# Nanobody substitutions against a hemerythrin-like domain-containing protein

The target is a hemerythrin-like domain-containing protein from Alphaproteobacteria.

Target sequence: MRISNTNSLRPTQGPGDARGKGPAMKDLPETDVPQETGALIDHILTRYHEMHREDLASLVLLADRVERVHADDPEAPTGLAAAIRTLAGEMEDHMMKEEMILFPAMRAGGGPGIEHPIAVMRADHDDHAENIALIRRLTCDLTPPEHACGSWRSLYGGLTTLFDDLGAHIALENNVLFPRFEQA

Starting nanobody, numbered sequentially along the chain: QVQLVESGGGSVQAGGSLRLSCAASGSTSDIAVMGWFRQAPGKEREGVAALFIGFGGTYYADSVKGRFTVSLDNAKNTVYLQMNSLKPEDTALYYCAAETDSSFFLPTDSSYQYWGQGTQVTVSA

Predicted starting complex, target first:
Amino acid sequence: MRISNTNSLRPTQGPGDARGKGPAMKDLPETDVPQETGALIDHILTRYHEMHREDLASLVLLADRVERVHADDPEAPTGLAAAIRTLAGEMEDHMMKEEMILFPAMRAGGGPGIEHPIAVMRADHDDHAENIALIRRLTCDLTPPEHACGSWRSLYGGLTTLFDDLGAHIALENNVLFPRFEQA
Amino acid sequence: QVQLVESGGGSVQAGGSLRLSCAASGSTSDIAVMGWFRQAPGKEREGVAALFIGFGGTYYADSVKGRFTVSLDNAKNTVYLQMNSLKPEDTALYYCAAETDSSFFLPTDSSYQYWGQGTQVTVSA
Repeated sequence: MRISNTNSLRPTQGPGDARGKGPAMKDLPETDVPQETGALIDHILTRYHEMHREDLASLVLLADRVERVHADDPEAPTGLAAAIRTLAGEMEDHMMKEEMILFPAMRAGGGPGIEHPIAVMRADHDDHAENIALIRRLTCDLTPPEHACGSWRSLYGGLTTLFDDLGAHIALENNVLFPRFEQA
Repeated sequence: QVQLVESGGGSVQAGGSLRLSCAASGSTSDIAVMGWFRQAPGKEREGVAALFIGFGGTYYADSVKGRFTVSLDNAKNTVYLQMNSLKPEDTALYYCAAETDSSFFLPTDSSYQYWGQGTQVTVSA
């Protein structure tokens, strides 16, 4: 499991420019986020898409084990592996659309009508939030009981890291990448 | 209402090339995506390639990536599938399909609204 200090996005530049310069820029010094579109896409693919696939595959297996081992525990997160599988399937379909079609078109500078697939990607991001909310309900907001074993604690810790990463990933797409193409 | 007519199928030896054409007629200004599908005997129909009208995005199945190219001739309302380095496993009935909904989905879903009759491609060893 890897915990990244770079998945927090914080606005740091307050108002105070009397000459009418635009609003505060995103806080880039804490994260090493590339500015050029192609490099930003490369960053999203390696830091987020690749990592999500690895993490989701590992977490599904761990959830199956925790549910099987603790089947008689009333606090066990019954249905968690199925919920993670649902998230994983939706994430894979979403990422494939970006990787195979949308990102290559963006590298080429976009084009007429690209706002339509972007809107679909934004809607997918909202659907991910619904799946995350279900998982938080099944796990008492990712809070293991005091008697939880190491595997159980590792599962909830891994989900915490995944959800923090997914939040940063979605913010980067919604707030930085996609806006470059939604205005003619 | 959209009509699609494929042509250009035929027989070729492995390593050869063919170009399929899909001529669209009717309400063609509403087409958002043109796709190519194929069905080999005894197998399910699969998505091969797609072209998203406007921004020009393309999709290729892994089995054909680098060998097949989809393109559009706006003056003729015709989409082409250029097939190079053909293999015996490319043997199939090839269909052109069109979708007017701007929904963004991979052509592996077979959700397209309009379909052509198909054109046979046979690749001999």

All structures and effects described here come from computation and have not been verified by measurement.

## CDR2 and CDR3 around target Ile101 and Pro117

The mutant combining F55R, F104Y and L106V ranks far lower than the starting nanobody, the initial template. In the template, binder Phe55 in CDR2 and Phe104 in CDR3 both lie against target Ile101 and Pro117, while binder Leu106 meets target Met96 and Lys97. The mutant cannot be placed reliably, and no single substitution can be blamed.

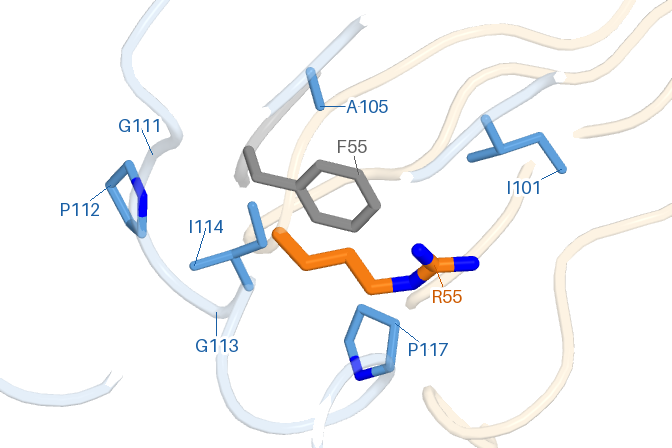
F55R overlaid on the template pose, with the old side chain gray, the new one orange, and target residues including Ile101, Ala105 and Pro117 blue. Dashes in these pictures mark polar contacts in a single prediction; the text goes by what most predictions agree on, which may be fewer bonds.

F104W is predicted to impair binding. Binder Phe104 nestles among target Lys97, Ile101, Leu102, Pro117, Val120 and Met121, with a backbone hydrogen bond to Lys97. Tryptophan reaches only target His116 and Pro117, and binder Phe105 takes over some of the vacated contacts. The indole is probably too bulky for this largely hydrophobic pocket.

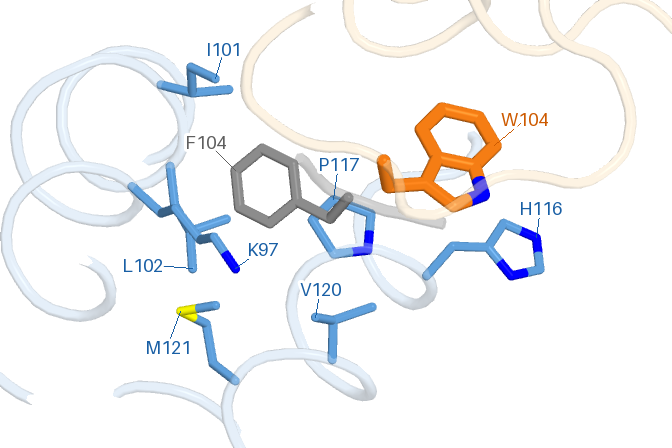
F104W with target Lys97, Ile101, His116 and Pro117.

With F52S, the modelled interface deteriorates sharply. Binder Phe52 in CDR2 rests on target Ile101, whereas the serine mutant has no dependable pose. A small polar side chain presumably cannot cover the isoleucine as a ring does.

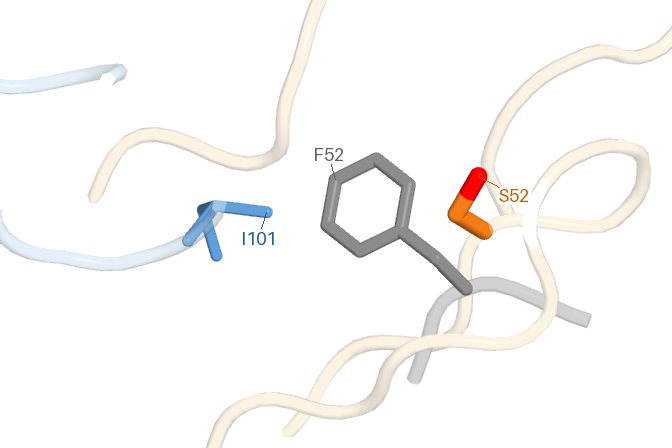
F52S with target Ile101.

Together, F55M, T58F and Y59F are predicted to be strongly deleterious. In the template's CDR2, Phe55 spans target Ile101, Ala105, Gly111, Ile114 and Pro117, Tyr59 leans on target Met100 and Ile101, and Thr58 grazes that same pair. The mutant's placement is uncertain, and the three effects cannot be separated.

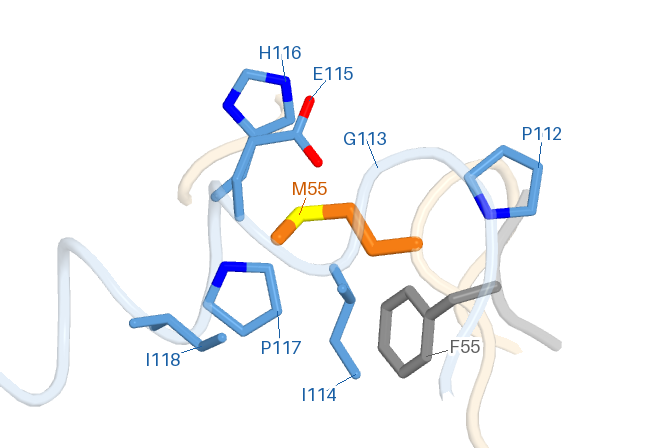
F55M overlaid on the template pose, with target Pro112 through Ile118.

F104L ranks lower than the template. Leucine still reaches target Lys97, Ile101, Pro117 and Met121, but loses Leu102, Val120 and the hydrogen bond. Binder Leu106 also parts from target Lys97. Hydrophobicity alone seems insufficient, as the shorter side chain fills less of the pocket.

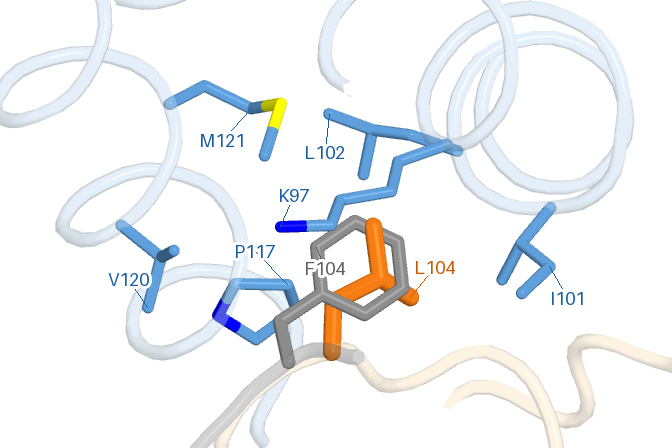
F104L with target Ile101, Leu102, Val120 and Met121.

I53N is predicted to be highly damaging. Binder Ile53 only brushes target Pro112, and asparagine makes no lasting contact. So small a loss does not explain the result, though the isoleucine may help shape CDR2.

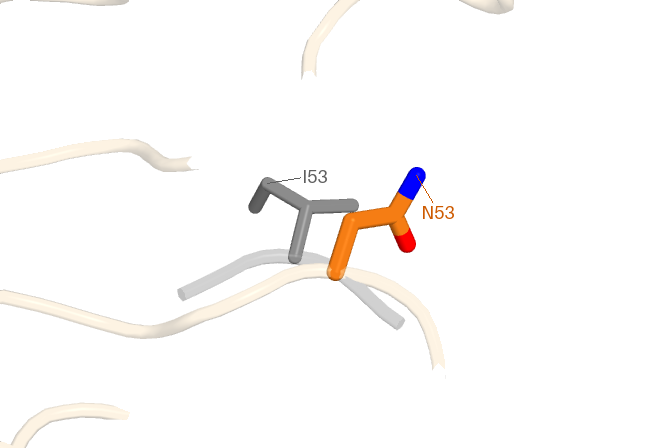
I53N, with no target residue near enough to draw.

Combining F52N, I53S and Y59M makes the modelled interface deteriorate severely, leaving no reliable pose. CDR2 gives up two rings that cover target Ile101, along with the isoleucine near target Pro112. Lost hydrophobic packing is a plausible cause, but each substitution's share is unknown.

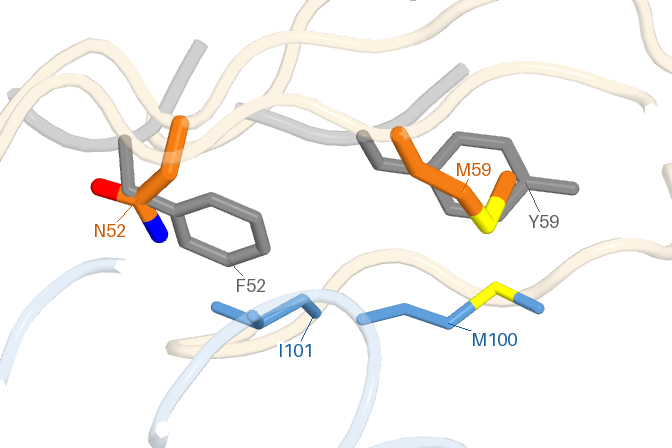
Y59M and F52N with target Met100 and Ile101.

The mutant carrying F55W, F105K and S111N is predicted to impair binding. Tryptophan covers much the same surface as binder Phe55, but without its backbone-to-backbone hydrogen bond to target Pro112. Binder Phe104 loses target Val120, while binder Leu106 gains target Ile101. Binder positions 105 and 111 make no stable contact before or after, so the larger ring is a suspect, though its effect is not isolated.

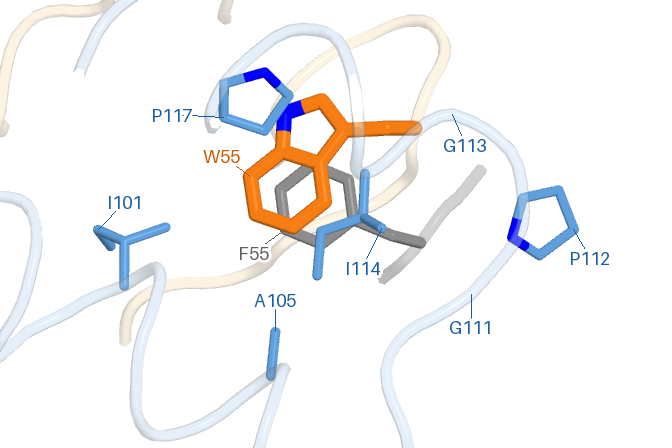
F55W with target Ile101, Ala105, Pro112, Ile114 and Pro117.

F104G is predicted to be deleterious. With no side chain, the position loses its hold on the pocket, and binder Leu106 slips off target Lys97. Binder Phe105 picks up target Lys97, Ile101 and Pro117, which may partly cushion the loss.

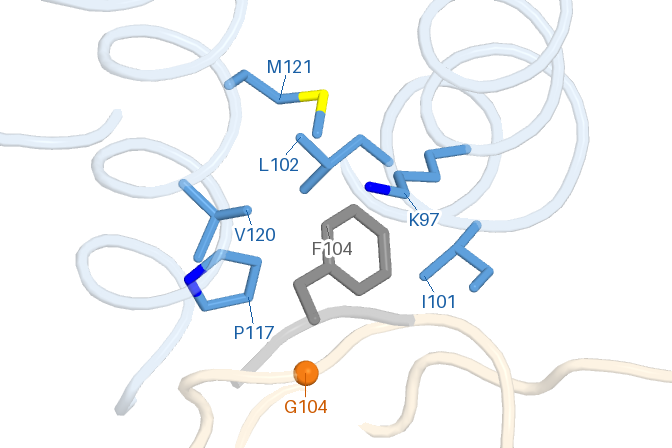
F104G with target Lys97, Ile101, Pro117 and Met121.

## The CDR3 periphery and the CDR2 flanks

Y112F is predicted to be beneficial, and this mutant becomes the template. Neither tyrosine nor phenylalanine at binder position 112 engages the target consistently, so the contacts do not explain the gain. Removing the hydroxyl might alter how CDR3 settles against the nanobody.

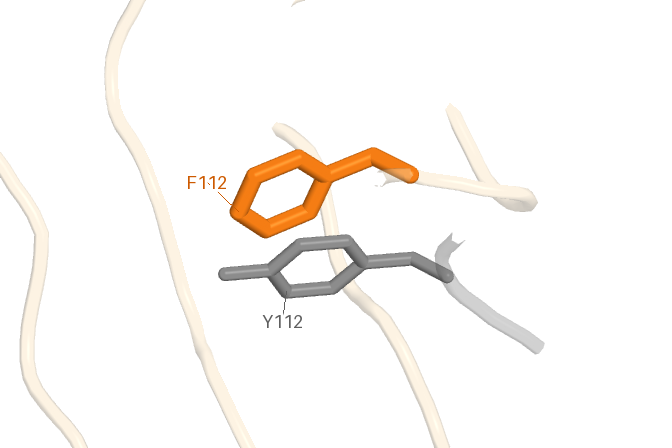
Y112F, with no target residue near enough to draw.

Adding T58D, F105Y and L106Q gives a mutant that ranks far lower. In the template, binder Thr58 and Phe105 only skim the target, while Leu106 sits against target Met96 and Lys97. No trustworthy pose emerges for the mutant. New charge and polarity beside a greasy surface may be responsible, but the substitutions are confounded.

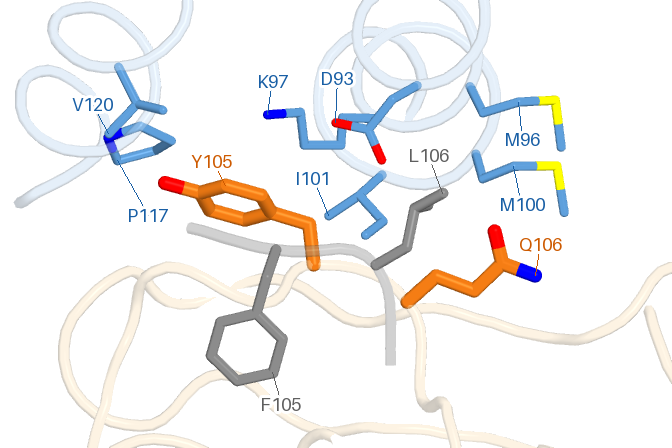
L106Q and F105Y overlaid on the template pose, with target Met96, Lys97 and Ile101.

T58P is predicted to impair binding greatly. Binder Thr58 has only glancing contact with target Met100 and Ile101, yet the mutant cannot be positioned with confidence. Proline restricts the backbone and lacks an amide hydrogen, so it may distort the strand carrying binder Tyr59.

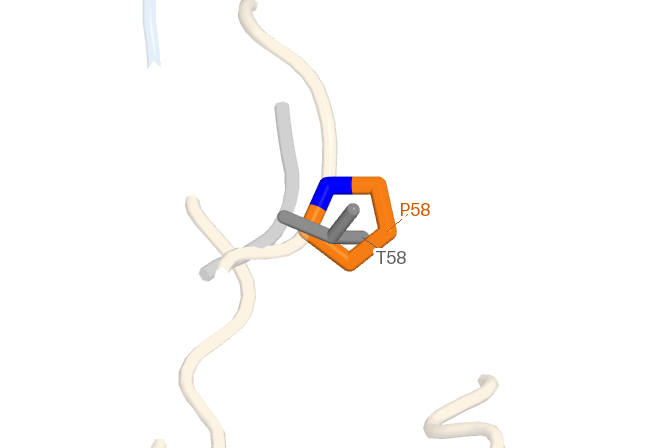
T58P overlaid on the template pose, with no target residue near enough to draw.

With F52Y, F105R and D109E, the modelled interface improves, and all three join Y112F in the template. Binder Tyr52 keeps a ring on target Ile101, and binder Arg105 grazes target Lys97 and Ile101 as phenylalanine does. Binder position 109 still has no persistent contact. These nearly unchanged contacts do not reveal which substitution helps.

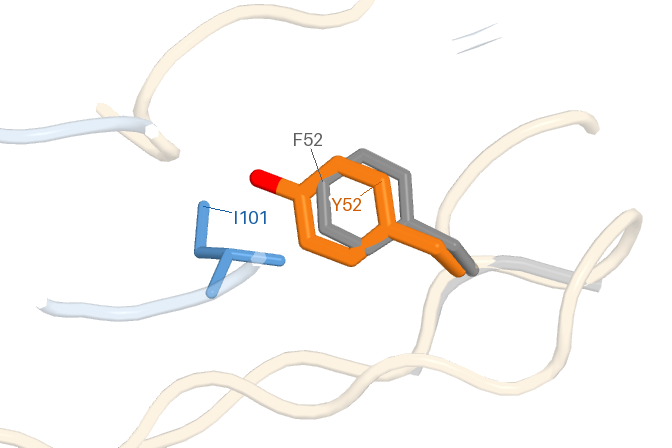
F52Y with target Ile101.

Y59H is predicted to be strongly damaging. Histidine retains the tyrosine's contacts with target Met100 and Ile101, and binder Phe55 even recovers its backbone hydrogen bond with target Pro112, which the current template lacks. The contacts therefore leave the drop unexplained. A smaller, more polar ring may simply suit these two hydrophobic side chains less well.

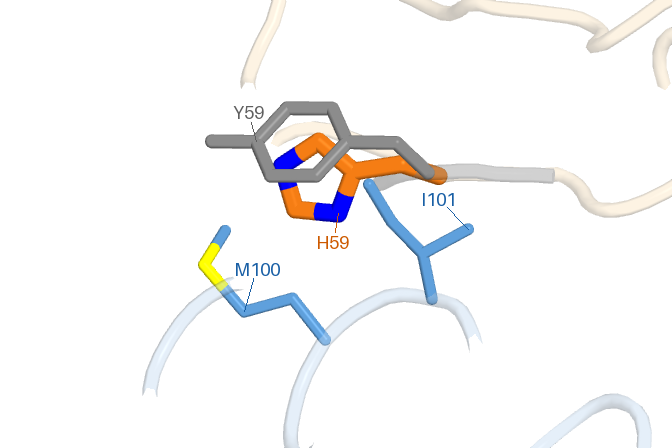
Y59H with target Met100 and Ile101.

S111N on its own ranks higher and is carried into the template. Binder position 111 remains without a steady target partner, but binder Phe104 regains the backbone hydrogen bond to target Lys97 seen in the starting design, suggesting an indirect effect on CDR3. Its earlier appearance alongside F55W and F105K shows how a combination can hide a useful substitution, although the template also differs.

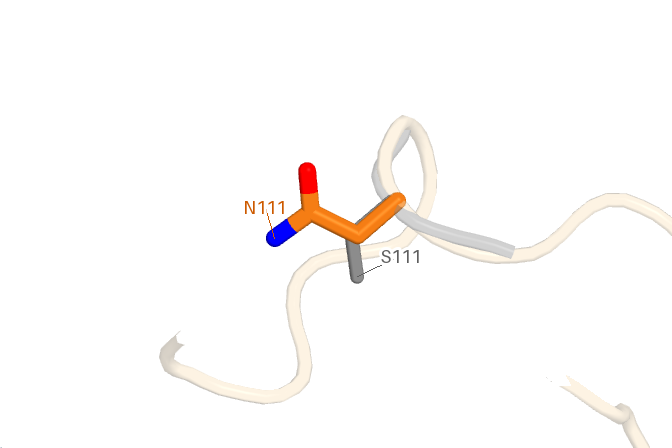
S111N, with no target residue near enough to draw.

## The pocket between target Lys97 and Met121

F104D is predicted to be severely deleterious. The template's phenyl ring fills the pocket, whereas the aspartate mutant finds no reliable pose. Burying a carboxylate among target Ile101, Leu102, Val120 and Met121 is probably too costly, even with target Lys97 nearby.

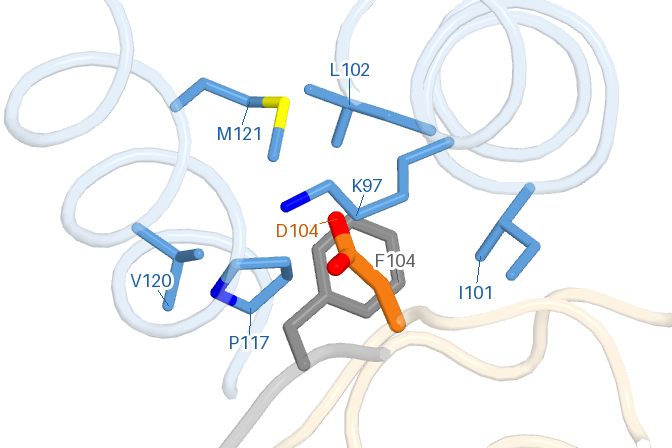
F104D with target Lys97, Leu102, Val120 and Met121.

F104Q ranks far lower than the template. Here too, the ring's extensive contacts give way to an uncertain placement. Glutamine is uncharged and longer than aspartate, which suggests that the pocket disfavors polar groups even without a charge.

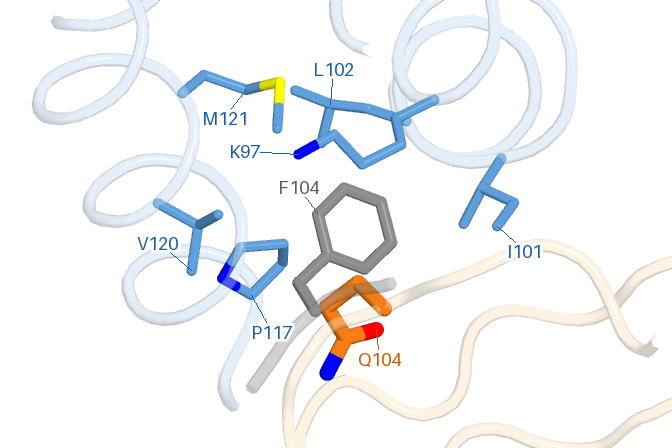
F104Q with target Lys97, Ile101, Pro117 and Met121.

With F104Y alone, the modelled interface deteriorates greatly. The pose shifts, leaving tyrosine against target His116, Pro117 and Val120 and away from Lys97, Ile101, Leu102 and Met121. The pocket seems to offer neither room nor a partner for the added hydroxyl.

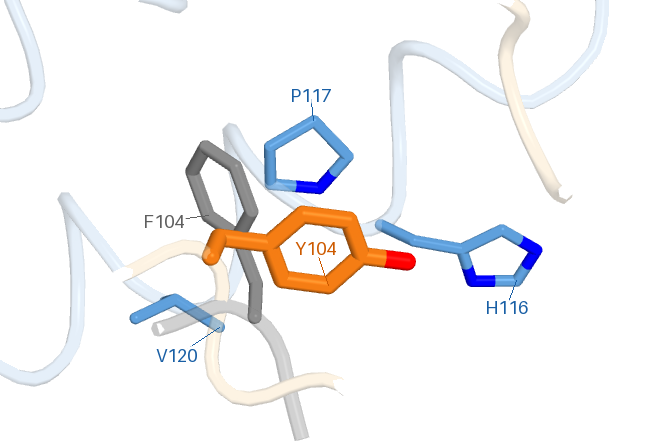
F104Y, with the template laid onto the mutant's pose, beside target His116, Pro117 and Val120.

## The interface as a whole

The best design carries F52Y, F105R, D109E, S111N and Y112F. It ranks far higher than the starting nanobody, and its interface is predicted with confidence.

Final sequence: QVQLVESGGGSVQAGGSLRLSCAASGSTSDIAVMGWFRQAPGKEREGVAALYIGFGGTYYADSVKGRFTVSLDNAKNTVYLQMNSLKPEDTALYYCAAETDSSFRLPTESNFQYWGQGTQVTVSA

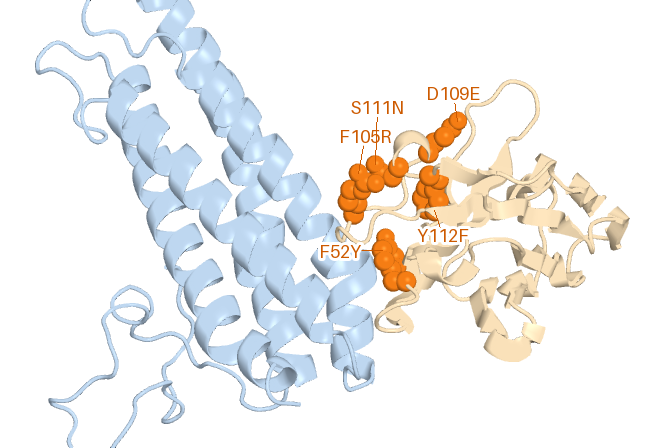
The final complex, with the target pale blue, the binder pale orange and the substituted side chains as orange spheres.

The predictions favor aromatic coverage of the hydrophobic, mostly helical surface around target Ile101 and Pro117. At binder position 104 they favor phenylalanine over every alternative tried. Tryptophan, leucine and glycine rank lower, and aspartate, glutamine and tyrosine far lower. On either side, binder Ser102 makes a backbone hydrogen bond to target His116, and binder Leu106 lies against target Asp93, Met96 and Lys97.

In CDR2, the predictions favor phenylalanine or tyrosine at 52, isoleucine at 53 and tyrosine at 59. Binder Phe55, like Leu106, appears worth keeping, although both are replaced only in combinations. The substitutions predicted to be advantageous preserve this hydrophobic core and mostly lie in parts of CDR3 with little target contact. The binder choices that the predictions most disfavor are serine at 52, asparagine at 53, proline at 58, histidine at 59, and a carboxylate, amide or hydroxyl at 104.